A phenylalanine on one of the strands of the target, an FMN-binding protein from Gammaproteobacteria, offers its aromatic ring to an approaching binder. It belongs to a site built largely from strands, where leucine and isoleucine side chains mingle with threonines, bordered by loops that carry serine, lysine and histidine.

The target sequence is: MELAFGKEAEVALLPLFLTEAQRKAAERLARVKIDSSLFTFYVGKKDGKVMGYAAIETHTVRTKPETLLIVLKPGGKLRRIEVLAFHEPPEYQPPARWFVQLFDKPIEDLRLGGGVEGITGATLSARAALDSVRKVLAIYQVAVAGQDKK

The starting design, a minibinder of 84 residues, is: SVKENEEFIAKEEKIADVIAKEVKKSENEKFVSIILLALRSTILQFKNYVKQFGDSNPKIIKDFKKQIRKQRGDILRYLEEDAQ

All structures and binding outcomes described here are computed predictions, and none has been measured experimentally.

The binder meets the site with its second and third helices. Helix 2 lays F31, I34, I35 and A38 across the target's L84, I56 and T67, then continues through S41, Q45 and Y49 toward the target's phenylalanine, F17. Helix 3 runs back from there, with I60 and F64 against that ring and R77, Y78 and E81 near the target's K64, P65 and H87. Each round makes a mutation in the incumbent, the best design so far, and the mutation is carried forward only if the variant ranks higher.

## Round 1: I35H

Put simply, I35H is predicted to make the binder hold the target less tightly. In the incumbent, I35 on helix 2 rests against the target's T67, a strand residue whose methyl group suits an aliphatic neighbour. The histidine variant cannot be placed reliably on the target, so its contacts are unknown. A fairly polar imidazole ring may be a poor substitute for isoleucine here, and the starting design remains the incumbent.

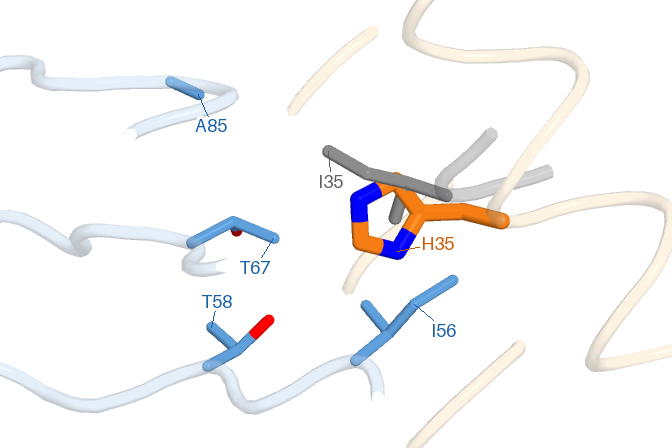
I35H is shown beside target residues I56, T58, T67 and A85, with the old side chain in gray, the new one in orange and the target's residues in blue. The close-ups each come from a single predicted structure, whose polar contacts are dashed; the text follows the consensus of the predictions, so the two can differ.

## Round 2: Q67L

The Q67L variant's predicted affinity seems about the same as the incumbent's. The binder's Q67, on helix 3, only grazes the target's L38, and leucine in its place forms no consistent contact. Added hydrophobicity presumably brings little when the side chain has no surface to settle against. The glutamine stays.

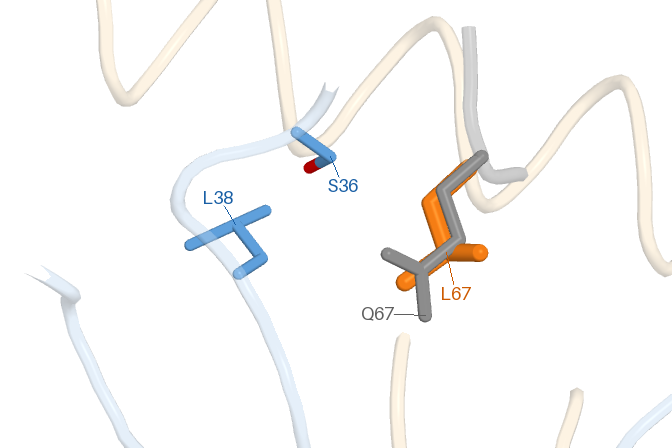
Q67L is shown with the target's S36 and L38.

## Round 3: I34V

I34V, when compared with the incumbent, produces roughly equivalent modelled binding. On helix 2, I34 touches the target's L3, I56 and L84. Valine, shorter by one carbon, gives up L3 but still reaches I56 and L84, which suggests that a branched hydrophobic group against these strand residues meets most of the need at this position. With no advantage to the variant, I34 is retained.

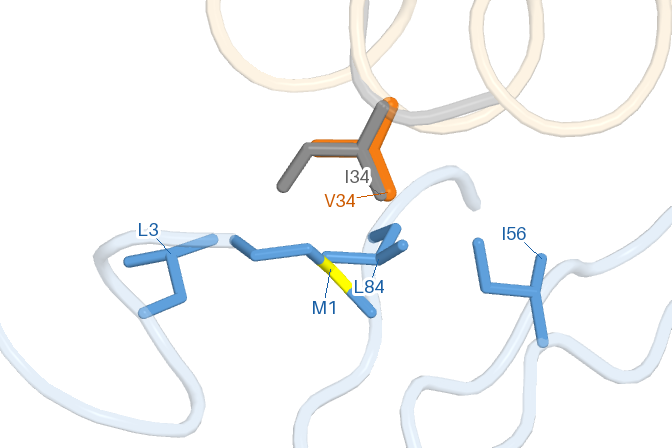
I34V appears among the target's M1, L3, I56 and L84.

## Round 4: F31W

In short, F31W is expected to leave the binder sticking much as before. F31 on helix 2 lies against the target's L84, and the larger tryptophan keeps that contact while extending to A85 and H87. The wider footprint brings no evident gain, so covering more of the target is apparently not enough in this region. The mutation is not carried forward.

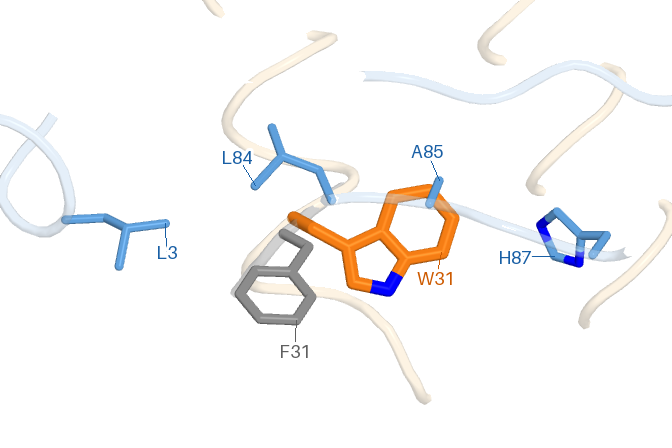
F31W is drawn with target residues L3, L84, A85 and H87.

## Round 5: D63L

The computed affinity of the D63L variant appears far lower than that of the incumbent. D63, on helix 3, sits against the target's S36 and L38 and hydrogen bonds to both the backbone and the side chain of S37. Leucine is similar in shape to aspartate, but its side chain cannot form these bonds. Losing a polar attachment to the serine loop is a plausible cause, although the variant yields no dependable arrangement on the target in which to check this. D63 is kept.

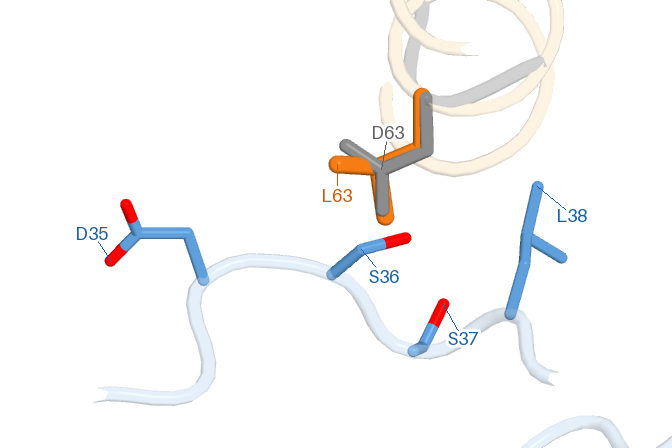
The D63L variant is laid onto the earlier design's pose, beside the target's D35, S36, S37 and L38.

## Round 6: A38L

Relative to the incumbent, A38L produces looser predicted binding. The methyl group of A38, on helix 2, directly contacts the target's I56, implying that helix and strand approach closely here. Leucine may be too bulky for that space, but the variant's position on the target is too uncertain to show a clash. The starting design still stands.

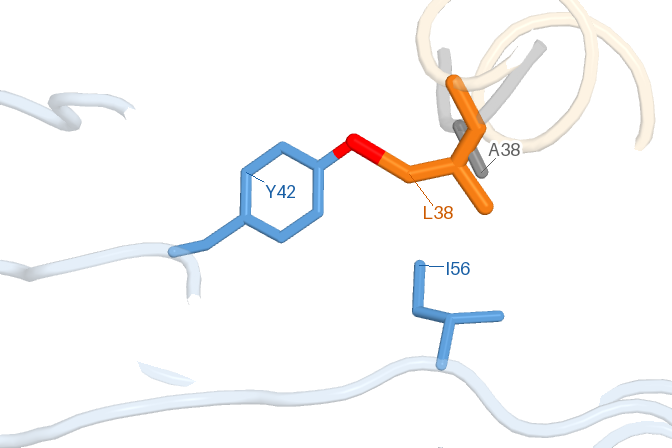
A38L is shown next to the target's Y42 and I56.

## Round 7: Q45I

Put plainly, Q45I is predicted to make the binder stick more tightly. Q45 on helix 2 touches the target's P15 and T40 and hydrogen bonds to the latter. Isoleucine forfeits the bond, keeps both neighbours and also reaches the target's L13. Leucine, proline and the methyl group of threonine form a mostly nonpolar patch, which probably suits a hydrocarbon better than an amide.

Elsewhere, the binder's S41 gains a hydrogen bond to the target's Y42, while D63 loses its contact with the target's S36 and its bond to the S37 backbone. The Q45I variant becomes the incumbent.

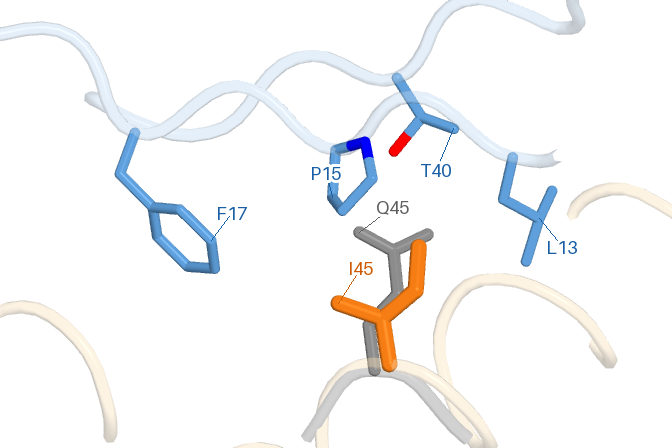
Q45I is drawn with the target's L13, P15, F17 and T40.

## Round 8: F64D

Seemingly, the F64D variant has a lower modelled affinity than the new incumbent. F64 on helix 3 nestles against the target's F17 and L38. Aspartate keeps L38 but leaves F17, hydrogen bonding instead to the target's S36 and the backbone of S37.

The binder also shifts on the site. Its I34 parts from the target's L3 and L84, and its I35 from T67, while F31 picks up the target's T67 and A85 and the backbone of I34 bonds to Y42. The new interactions apparently do not repay the lost aromatic contact and the disturbance to helix 2, and F64 stays.

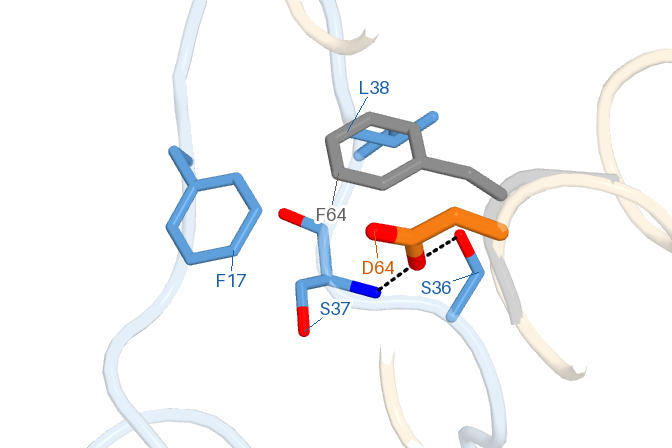
F64D is shown with the old binder laid onto the new pose, near target residues F17, S36, S37 and L38.

## Round 9: I45A

I45A, set against the incumbent, produces much looser computed binding. The isoleucine spans the target's L13, P15 and T40, whereas with alanine no trustworthy placement of the binder emerges. Taken together with the glutamine at this position, the result suggests that the side chain needs reach as well as nonpolar character, and that a lone methyl group is too small to cover the patch. I45 is retained.

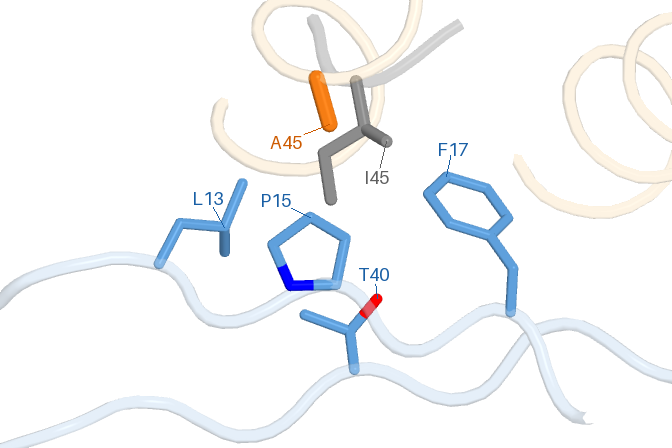
I45A appears beside the target's L13, P15, F17 and T40.

## Round 10: D63L with I45 in place

Simply stated, D63L is expected to weaken the grip of the binder that now carries Q45I. In this incumbent, D63 hydrogen bonds to the target's S37 and touches L38, and leucine preserves only the L38 contact. The penalty is clear, though smaller than in round 5, perhaps because the aspartate is already less engaged with the loop or because I45 helps to steady the interface. Both backgrounds favour aspartate, and it remains.

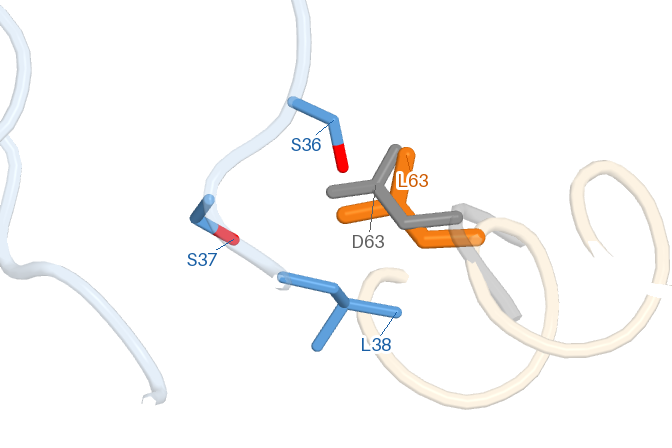
D63L is shown with the target's S36, S37 and L38.

## Round 11: I35K

The I35K variant's predicted affinity appears to fall far below the incumbent's. I35 at this stage touches both T67 and L84 of the target. Lysine hydrogen bonds to T67 and meets A85 but loses L84, and the binder's K30 gains a contact with the target's L3. A likely explanation is that a charged group pays heavily for shedding water on this largely nonpolar surface, and the new bond does not cover the cost. The incumbent is unchanged.

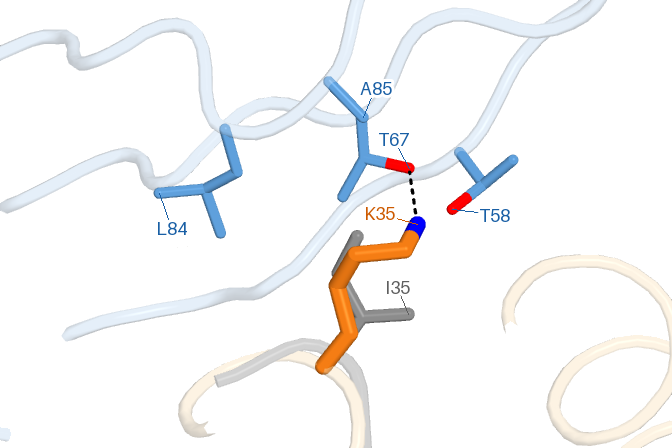
I35K is drawn among target residues T58, T67, L84 and A85.

## Round 12: I35L

Compared with the incumbent, I35L produces looser modelled binding. Leucine stays in touch with the target's T67 but no longer meets L84. Nearby, the binder's I34 and A38 lose the target's L3 and I56 respectively, and S41 loses its bond to Y42, although F31 gains the target's A85. Because leucine and isoleucine differ only in where they branch, shape seems to matter here in addition to hydrophobicity. Isoleucine is kept.

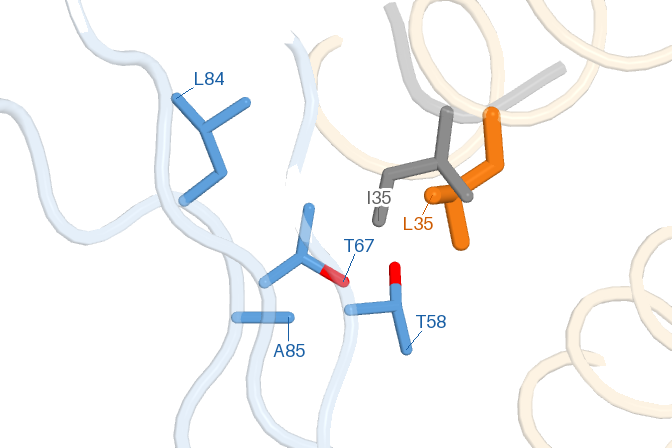
I35L is shown against the target's T58, T67, L84 and A85.

## Round 13: I35Y

In brief, I35Y is predicted to leave the binder holding on about as firmly as before. Tyrosine maintains contact with the target's T67 and L84 and adds a hydrogen bond to T67. The binder's D63 regains the target's S36, while A38 loses I56 and S41 loses its bond to Y42.

Tyrosine keeps the L84 contact that lysine and leucine give up, which may be why it is tolerated. The histidine of round 1, smaller and more polar, may be unable to do the same. A tie does not displace the incumbent, so I35 remains.

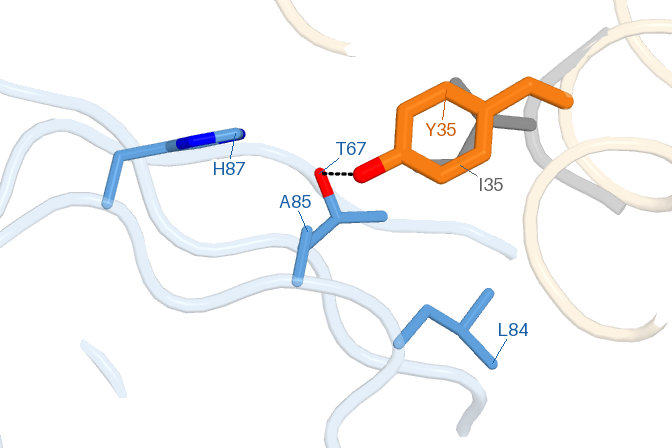
I35Y appears with target residues T67, L84, A85 and H87.

## Round 14: F31K

The F31K variant's computed affinity is, it seems, far higher than the incumbent's. F31 in the incumbent touches the target's L3 and L84. Lysine lets go of L3, still lies along L84 and forms a hydrogen bond to the backbone of the target's V83. Its flexible hydrocarbon stem can supply nonpolar contact while its amino group reaches a backbone carbonyl. That pairing may explain why it helps where tryptophan, which only broadens the contact, does not.

The binder's I34 also gains the target's L69, while the hydrogen bonds from S41 and D63 to the target's Y42 and S37 disappear. F31K joins Q45I in the incumbent.

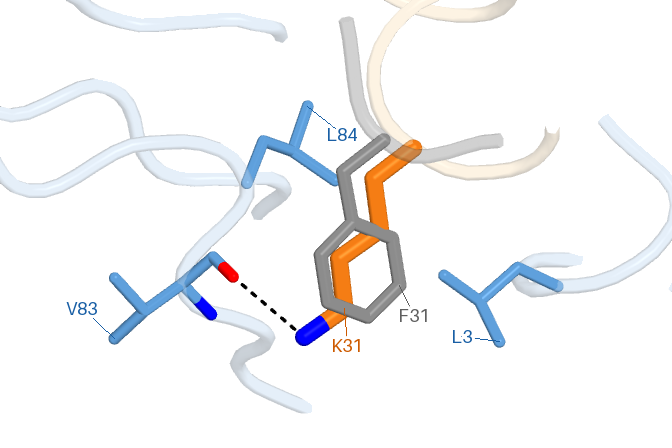
F31K is drawn beside the target's L3, V83 and L84.

## Round 15: R77F

R77F produces tighter predicted binding than the incumbent shows. R77, on helix 3, leans on the target's P65 and H87 without hydrogen bonding to either. Phenylalanine keeps both and adds the target's K64. A flat aromatic ring is a good partner for proline, histidine and the aliphatic part of lysine, and removing a positive charge near K64 may also help.

The binder's D74 and Y78 now touch the target's P65 as well, and Y78 bonds to its backbone, although E81 loses a hydrogen bond to the target's H87. R77F is carried forward.

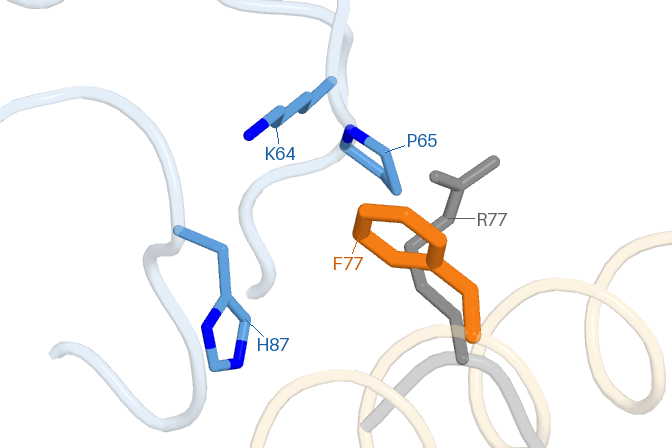
R77F is shown with the target's K64, P65 and H87.

## Round 16: Y78F

Put simply, Y78F is expected to make the binder stick far less tightly. Y78 on helix 3 hydrogen bonds to the target's backbone at P65, E66 and T67 and to the T67 side chain, while its ring lies among P65, T67, A85 and H87. Phenylalanine preserves these ring contacts but, lacking the hydroxyl, makes none of the bonds. The binder's D74 also loses the target's P65, and D82 its hydrogen bond to H87. Since the hydroxyl is the only chemical difference, it very probably anchors this end of the helix, and Y78 is retained.

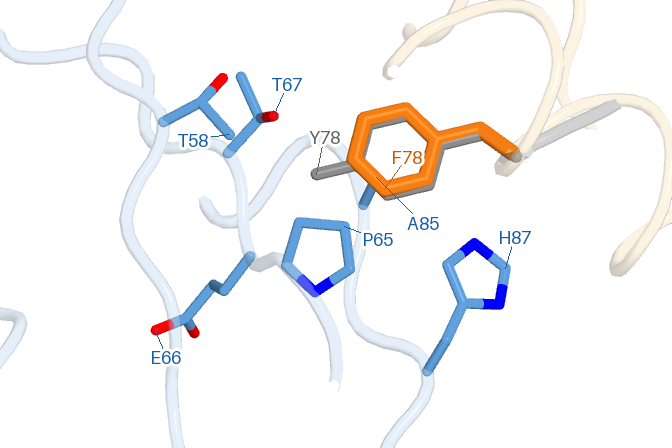
Y78F is drawn among target residues T58, P65, E66, T67, A85 and H87.

## What the predictions favour

The best design of the series carries F31K/Q45I/R77F. It ranks far above the starting design, and its interface is predicted with confidence.

Its sequence is: SVKENEEFIAKEEKIADVIAKEVKKSENEKKVSIILLALRSTILIFKNYVKQFGDSNPKIIKDFKKQIRKQRGDILFYLEEDAQ

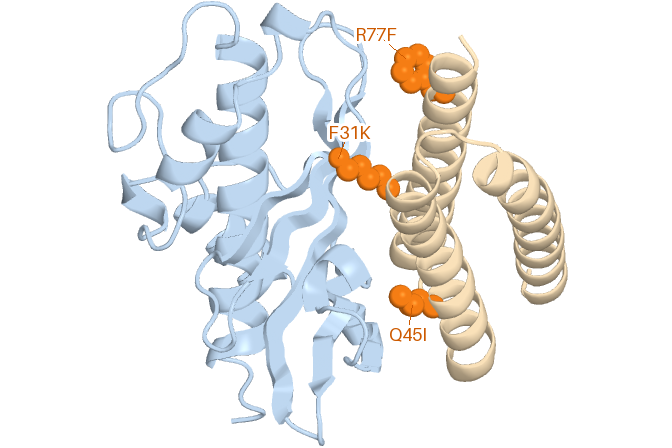
The whole final complex is shown with the target in pale blue, the binder in pale orange and the side chains of F31K/Q45I/R77F as orange spheres.

Along the target's strands, the predictions favour nonpolar side chains of well-matched size and shape. On helix 2, this means isoleucine at position 45 over the target's L13, P15 and T40, a small residue at 38 opposite I56, and isoleucine or valine at 34. Binder position 35 does best with isoleucine or tyrosine, both of which reach the target's T67 and L84. On helix 3, phenylalanine is preferred at 64, where it joins the binder's Y49 and I60 around the target's F17, and at 77, against the target's K64, P65 and H87.

Polar groups are favoured at particular places, chiefly where the target offers its backbone. Binder position 78 calls for tyrosine, whose hydroxyl engages the target from P65 to T67, and position 31 for lysine, which reaches the backbone of V83. Aspartate is preferred to leucine at binder position 63, beside the serine loop, although its hydrogen bonds are absent from the final model.

The changes to avoid, on these predictions, are removing the hydroxyl at binder position 78, shrinking 45 to alanine, putting leucine at 38 or 63, putting histidine or leucine at 35, and introducing lysine at 35 or aspartate at 64, even though those charged side chains find hydrogen bonds of their own.